# Fitting a helical minibinder to a DinB family protein

The chosen site on this DinB family protein from Bacteroidota poses a mixed chemical problem. A helix rich in leucine offers a greasy surface, but an asparagine and arginines interrupt it, and the nearby loops carry more positive charge. A binder has to cover the hydrocarbon without stranding the polar groups.

Target sequence: MKEKILSANARYTAEVEALLNELASLGDERLNRKPADGGWSAIQTLHHLILVEENSIAYIYKKLSFNPQLEKIGLNAWLRSLLLRLSLRSPIKFKAPKSASNELIPERGTLEEISARWQKIRGEWEGFFEKMSPELYDKAAYKHPRAGRLSWLQMIDFFNSHFERHRRQARRAVL

Starting binder, 67 residues: DPEDNQMNLEFAKEMAREIGKVLREFAEKGEKPSKEDAGIFGAMLVVMKILLKRYIKNKAEAEKKSQ

Here is the predicted structure of the unmutated complex.
Amino acid sequence: MKEKILSANARYTAEVEALLNELASLGDERLNRKPADGGWSAIQTLHHLILVEENSIAYIYKKLSFNPQLEKIGLNAWLRSLLLRLSLRSPIKFKAPKSASNELIPERGTLEEISARWQKIRGEWEGFFEKMSPELYDKAAYKHPRAGRLSWLQMIDFFNSHFERHRRQARRAVL
Amino acid sequence: DPEDNQMNLEFAKEMAREIGKVLREFAEKGEKPSKEDAGIFGAMLVVMKILLKRYIKNKAEAEKKSQ
Repeated sequence: MKEKILSANARYTAEVEALLNELASLGDERLNRKPADGGWSAIQTLHHLILVEENSIAYIYKKLSFNPQLEKIGLNAWLRSLLLRLSLRSPIKFKAPKSASNELIPERGTLEEISARWQKIRGEWEGFFEKMSPELYDKAAYKHPRAGRLSWLQMIDFFNSHFERHRRQARRAVL
Repeated sequence: DPEDNQMNLEFAKEMAREIGKVLREFAEKGEKPSKEDAGIFGAMLVVMKILLKRYIKNKAEAEKKSQ
């Protein structure tokens, strides 16, 4: 189980790094350009991805400090996670959650700042999984607002699917 | 648990609404979804149907236990 979690997390980190390398040649002016339809710039999109991860690990630390009695993953949560992943691959346009909007996505930024912040949170996730006790492997500490309680693998799959969705959005924004 | 089961209903309803919005956009443009997009919608509808069946079954079972 731990090997699967670490491997899945490392694969996601590699995809994050690949996108950052892809964007490195474009320059910050282009990365901050807002699309004509009024959506997020590439920088804003990447900030959103980072904030979701930062908020998620903060939620987990808080949950583990207050409630050690966690439930196993049920079939409902598994089915909702599958529906979520399918929806993220679809042309459905999601409205940003109020929590992400309330955290004030920076209007502008640099790829250097984004890279440093994303590398930091990816390192925090890796360290968390490396130190995670075996009692937690089959517990559902993370809560997704739509899918509910997720396993660690389902949470990483959500991050990856959510990343893939917004990667397309960031690529469109720089065209 | 009843809150967990209710999430099946609410998420399925949200997804039905969002699929409808996308299909309306295609209709307004006089376009059809790609074969890939249509396949994804089909898979989503199957999962939504399963979630709704589970909602109904689990709610009925919870009502029997409360008798």

Nothing here is assayed: every structure and every effect on binding is a model's prediction.

The binder lays two helices across the site. Each step makes one or two substitutions in the incumbent, the best design so far. Residues numbered above 70 belong to the target, and the rest to the binder.

## The binder's second helix and the target's leucines

Step 1 changes lysine 53 to leucine, at a second-helix position with no lasting target contact. The variant behaves in the model as an improved binder and becomes the incumbent. Leu53 makes no lasting contact either, so the interface does not explain the gain. Leucine may help the helix hold its shape.

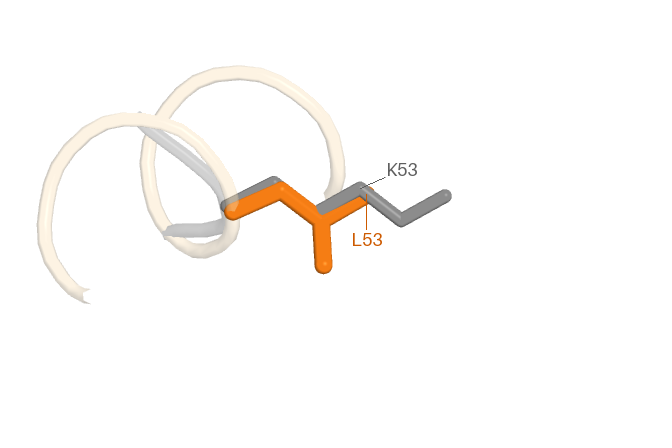
Lysine 53 to leucine, with the old side chain gray and the new one orange; target residues, blue in these close-ups, are too distant to appear here. Only one of the repeated predictions is pictured each time, with dashes for its possible hydrogen bonds; only those that persist from model to model count as bonds in the text.

Step 2 changes valine 22 to isoleucine and leucine 51 to tyrosine. Val22, on the first helix, rests against the target's Pro91 and Ile92, and Leu51 against Leu79 and Arg80. Predicted affinity turns out far lower, and the incumbent stays. The model cannot place the variant reliably. Both side chains grow and could crowd the interface, but neither can be blamed alone.

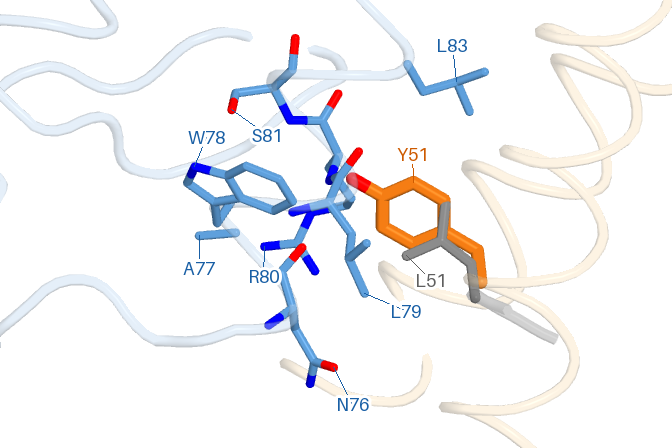
Leucine 51 to tyrosine, overlaid on the earlier pose, near target Asn76, Leu79, Arg80 and Leu83.

## The binder's first helix around the target's Arg80

Step 3 concerns methionine 7 to phenylalanine, where the methionine lies against the target's Arg80 and Gly148. Computed binding worsens sharply, and the substitution is dropped. No trustworthy complex emerges. A rigid ring adapts less readily than methionine, which may matter in this particular sequence.

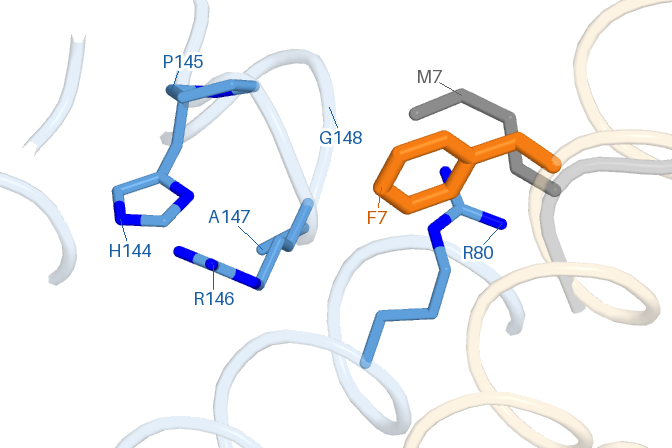
Methionine 7 to phenylalanine, overlaid on the earlier pose, beside target Arg80 and the loop from His144 to Gly148.

Step 4 changes methionine 7 to tyrosine, at the same spot, and glutamate 18 to leucine, where the glutamate touches the target's Ile92. Compared with the incumbent, the pair is predicted to reduce affinity greatly and is discarded. The binder's placement is uncertain, so no contacts separate the effect of the added ring and hydroxyl from that of the lost charge.

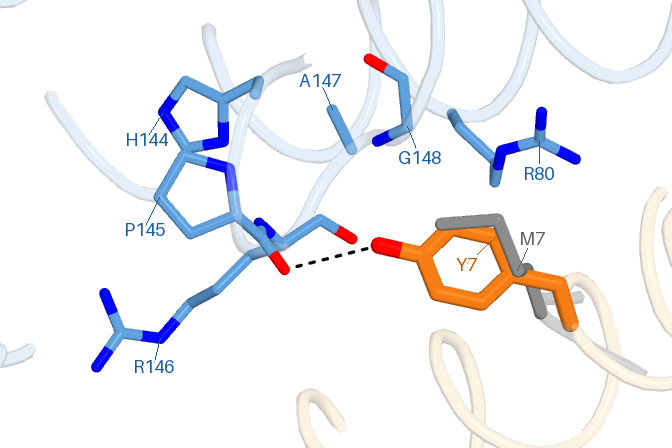
Methionine 7 to tyrosine, with target Arg80 and His144 to Gly148.

Step 5 changes methionine 7 to asparagine, again beside Arg80 and Gly148. The variant behaves in the model as a badly compromised binder and is set aside. It finds no dependable position on the target. A short, polar amide probably cannot replace methionine's nonpolar contact.

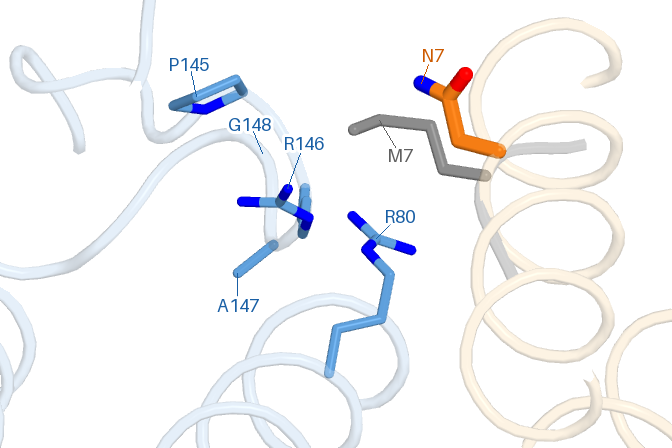
Methionine 7 to asparagine, overlaid on the earlier pose, near target Arg80 and Pro145 to Gly148.

Step 6 changes asparagine 8 to histidine. Asn8 hydrogen bonds to the target's Asn76 and Arg80 and also nestles against Asn76. Predicted affinity turns out much lower, so Asn8 stays. The complex is poorly defined. Histidine can form hydrogen bonds too, but its ring may hold the donor and acceptor in unsuitable places.

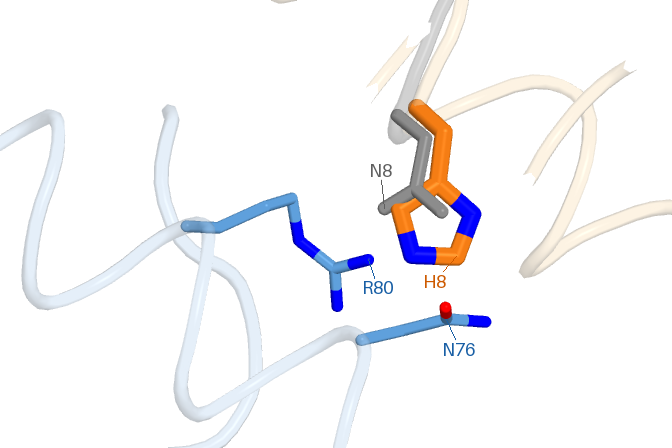
Asparagine 8 to histidine, overlaid on the earlier pose, with target Asn76 and Arg80.

Step 7 takes asparagine 8 to glutamine, at that same polar junction, and aspartate 37 to glutamate, where the second helix meets the target's Pro91. Computed binding worsens greatly, and neither is kept. The model settles on no arrangement. Each side chain keeps its functional group and gains one carbon, suggesting that reach matters at one position or both.

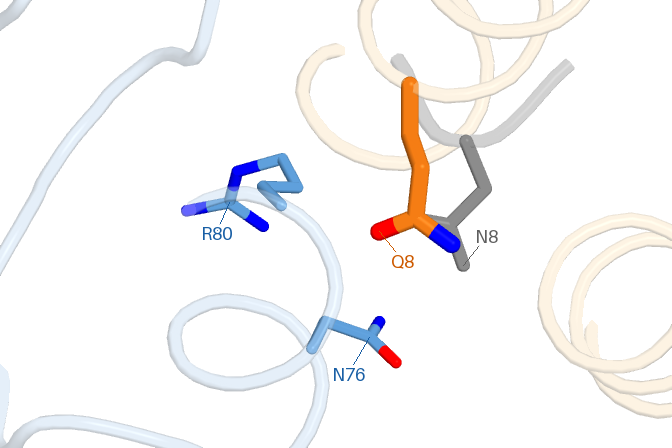
Asparagine 8 to glutamine, with target Asn76 and Arg80.

Step 8 changes phenylalanine 11 to aspartate. The ring sits among the target's Leu83, Leu84, Arg80 and Arg146. Against the incumbent, this is predicted to reduce affinity severely and is rejected. No credible binding mode remains. Two nearby arginines might seem to invite an acid, but aspartate likely leaves a gap and puts charge against the leucines.

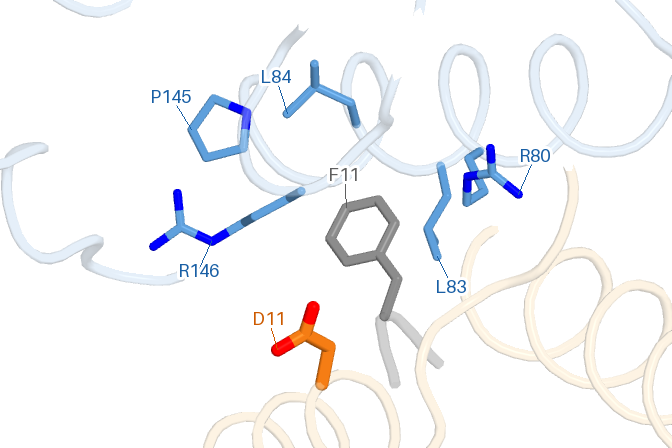
Phenylalanine 11 to aspartate, overlaid on the earlier pose, among target Arg80, Leu83, Leu84 and Arg146.

## Along the binder's first helix

Step 9 changes isoleucine 19 to methionine and glutamate 25 to lysine. Ile19 only grazes the target's Ile92, and Glu25 has no regular partner on the target. The variant behaves in the model as an improved binder, and both substitutions enter the incumbent. Met19 still only brushes Ile92 and Lys25 stays free, but the binder's Phe11 now reaches Ala147 and its Phe41 reaches Ser90. The pair may subtly reseat the helices, though neither earns individual credit.

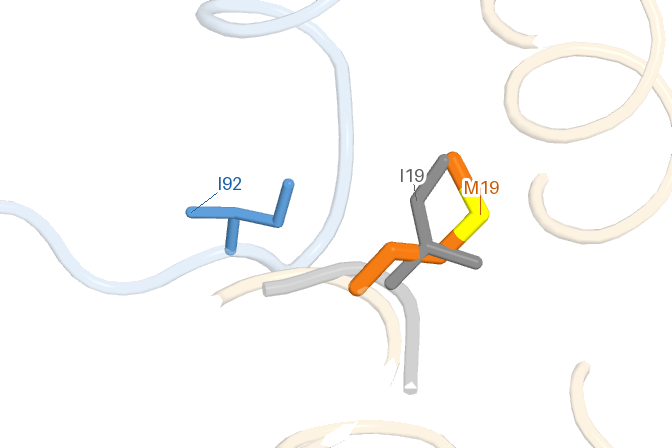
Isoleucine 19 to methionine, beside target Ile92.

Step 10 combines methionine 7 to phenylalanine with lysine 13 to leucine. Met7 still lies against Arg80 and Gly148, while Lys13 has no persistent target contact. Predicted affinity turns out higher, and this variant becomes the incumbent. Phe7 keeps both contacts and adds the target's Lys143, Arg146 and Ala147; Leu13 stays off the target. A broad ring plausibly suits the loop backbone and the hydrocarbon stems of these basic residues.

Yet the same phenylalanine fares very poorly in step 3. The difference lies in Leu13, Met19 and Lys25, so the ring appears to need support from at least one of them, and the gain cannot be assigned to it alone.

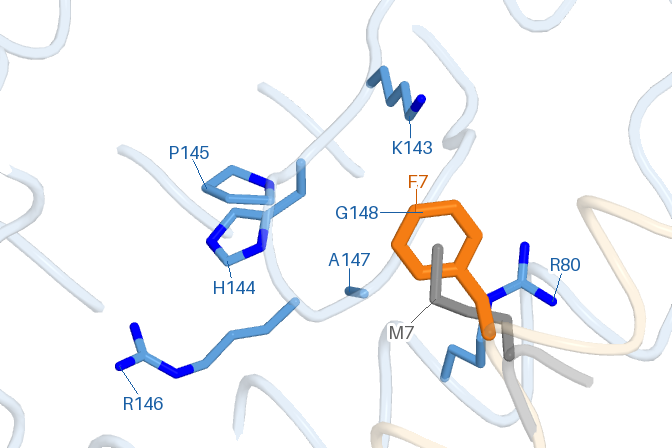
Methionine 7 to phenylalanine, with target Arg80 and Lys143 to Gly148.

Step 11 concerns aspartate 4 to glutamate. Asp4 hydrogen bonds to the target's Asn76 and holds Arg80 through a salt bridge and a backbone hydrogen bond. Computed binding worsens steeply, so aspartate remains. The model offers no firm placement. Since the charge is unchanged, the extra carbon probably moves the carboxylate out of register with its partners.

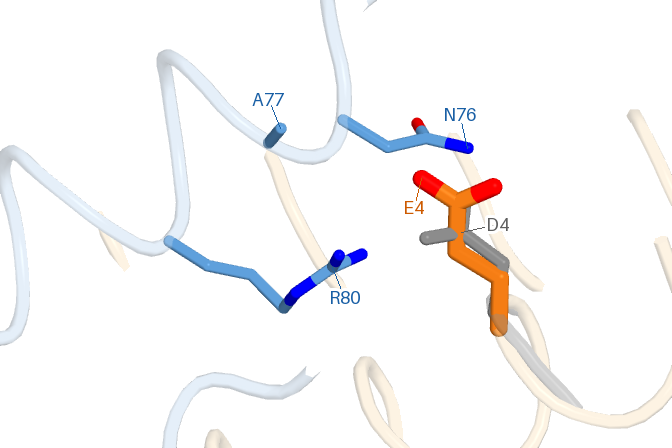
Aspartate 4 to glutamate, overlaid on the earlier pose, near target Asn76, Ala77 and Arg80.

## Both helices and the target's loops

Step 12 changes glutamate 14 to aspartate and glutamate 18 to leucine. Glu14 lies along the target's Arg146 and forms a salt bridge with it, and Glu18 touches Ile92. The pair is predicted to roughly preserve affinity, so the incumbent stays. Asp14 keeps the salt bridge but loses the packing, while Leu18 contacts Phe94 as well as Ile92. A loss and a gain may cancel, or both may be minor. Leu18 is tolerated here, which points toward Tyr7 as the trouble in step 4, although the backgrounds differ.

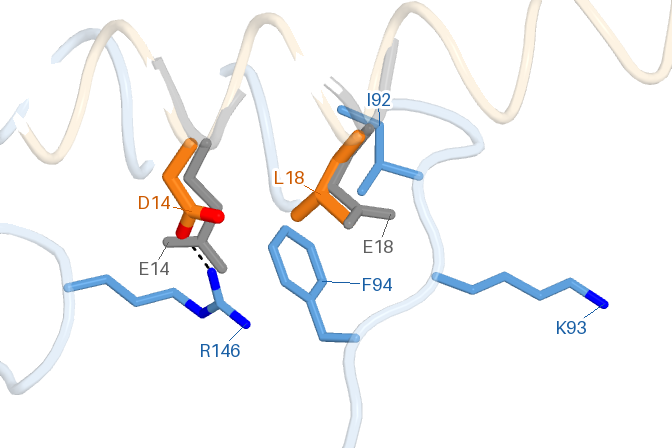
Glutamate 18 to leucine and glutamate 14 to aspartate, with target Ile92, Lys93, Phe94 and Arg146.

Step 13 changes valine 22 to proline and isoleucine 50 to leucine. Val22 meets the target's Pro91 and Ile92, and Ile50 meets Leu79. The variant behaves in the model as a binder about equivalent to the incumbent and is not adopted. Pro22 only skims Ile92, while Leu50 keeps Leu79. Elsewhere the binder's Met44 picks up Ile92 and its Phe41 loses Ser90. Proline usually strains a helix, but this edge seems able to absorb some rearrangement.

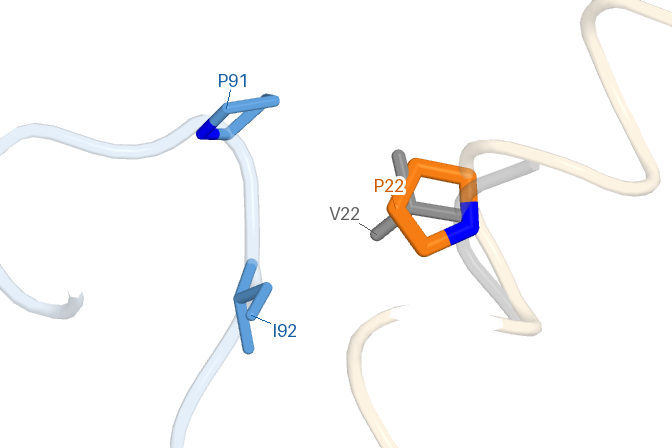
Valine 22 to proline, beside target Pro91 and Ile92.

Step 14 changes alanine 12 to glutamate and isoleucine 40 to alanine. Ala12 lightly touches the target's Leu83, and Ile40 covers Leu86, Arg89 and Ser90. Predicted affinity turns out far lower, and both are dropped. Glu12 forms a salt bridge with Arg80, while the binder's Asp4 loses its own, along with its hydrogen bond to Asn76. Ala40 makes only faint contact with Leu86 and Ser90.

There are gains too: Asp1 escapes the like charge of the target's Glu71 and pairs with Arg149, Asn8 adds a backbone hydrogen bond to Arg80, and Met44 reaches Ile92. These seem insufficient to offset the disrupted Asp4 network, the lost packing, or both.

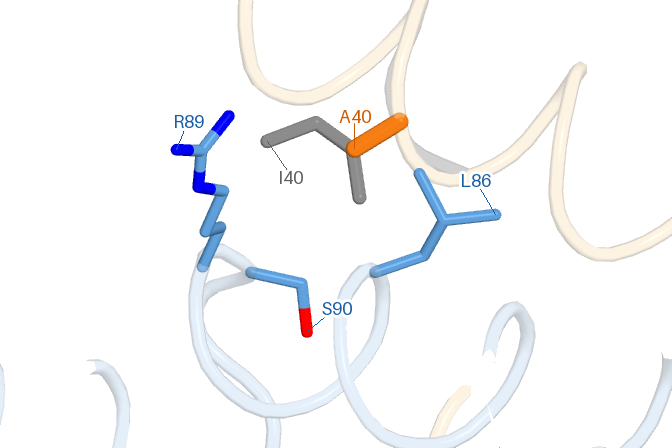
Isoleucine 40 to alanine, with target Leu86, Arg89 and Ser90.

## The charged rim

Step 15 takes glutamate 3 to glutamine and arginine 54 to lysine. Glu3 forms a salt bridge with the target's Lys143, and Arg54 leans on Leu75 and hydrogen bonds to Asn76. Computed binding worsens markedly, and the incumbent stands. The docking is too uncertain to read. Glutamine lacks the charge and lysine lacks arginine's flat hydrogen-bonding group, and either loss could matter.

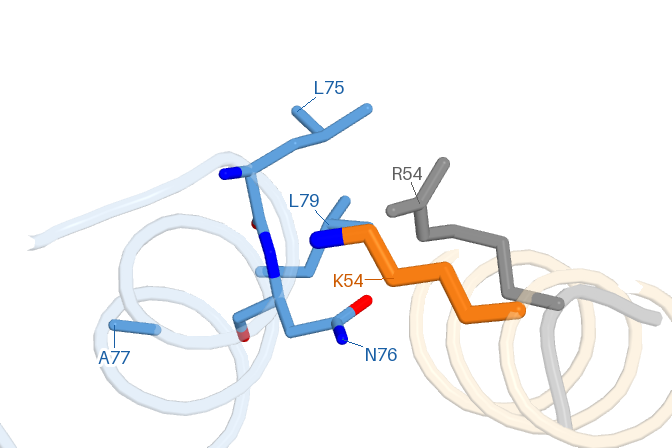
Arginine 54 to lysine, overlaid on the earlier pose, near target Leu75, Asn76 and Leu79.

Step 16 changes glutamate 3 to leucine, replacing the partner of Lys143 on its own. Compared with the incumbent, it is predicted to reduce affinity greatly and is not kept. Again no reliable complex forms. Both variants lacking this acid fare poorly, which suggests that the salt bridge helps secure the first helix.

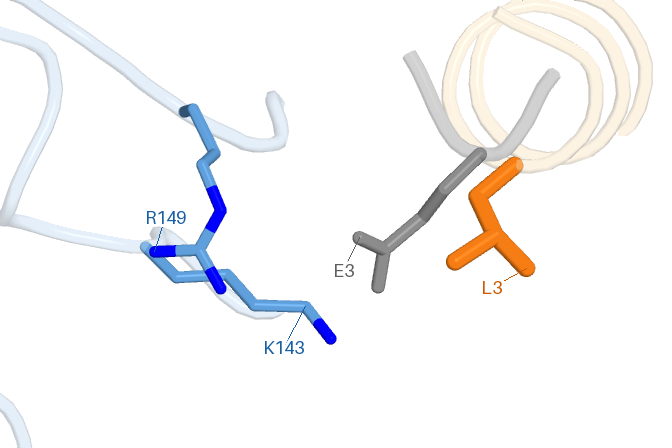
Glutamate 3 to leucine, overlaid on the earlier pose, with target Lys143 and Arg149.

## The whole interface

The best design is the one from step 10, carrying Phe7, Leu13, Met19, Lys25 and Leu53. Its predicted binding is far better than the starting design's, and its interface is modelled with confidence.

Final sequence: DPEDNQFNLEFALEMAREMGKVLRKFAEKGEKPSKEDAGIFGAMLVVMKILLLRYIKNKAEAEKKSQ

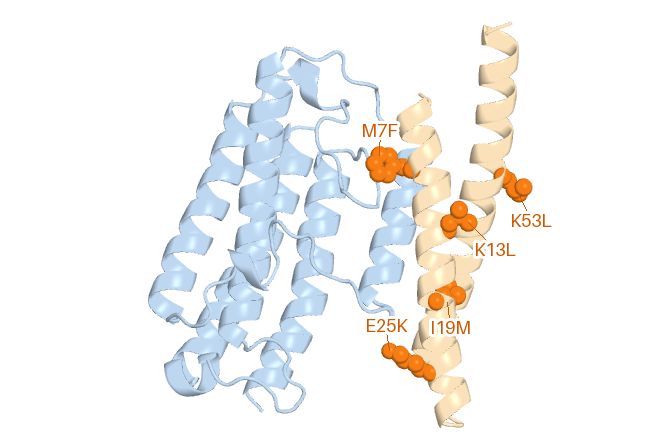
The final complex, with the target pale blue, the binder pale orange and the side chains that differ from the start as orange spheres.

The predictions favor a nonpolar center with closely fitted polar contacts beside it. The binder's Phe11 covers the target's Leu83 and Leu84, and Phe7, in a supporting background, spans Arg80 and the loop from Lys143 to Gly148. Ile40 and Leu51 supply aliphatic packing, though each is varied only in a pair. Met15, Phe41, Met44 and Val47 extend that surface and remain untested.

For the target's Asn76 and Arg80, the model prefers the short side chains of Asp4 and Asn8, with Arg54 also bonding to Asn76. Lys143 appears to want an acid at binder position 3. Positions 14, 18, 22 and 50 allow some variation, and substitutions away from the target can accompany predicted gains.

The predictions argue against small polar residues at 7 or 11, longer or bulkier ones at 4 or 8, and a neutral residue at 3. They also caution against adding an acid at 12 while trimming position 40: a new salt bridge may only displace an existing one.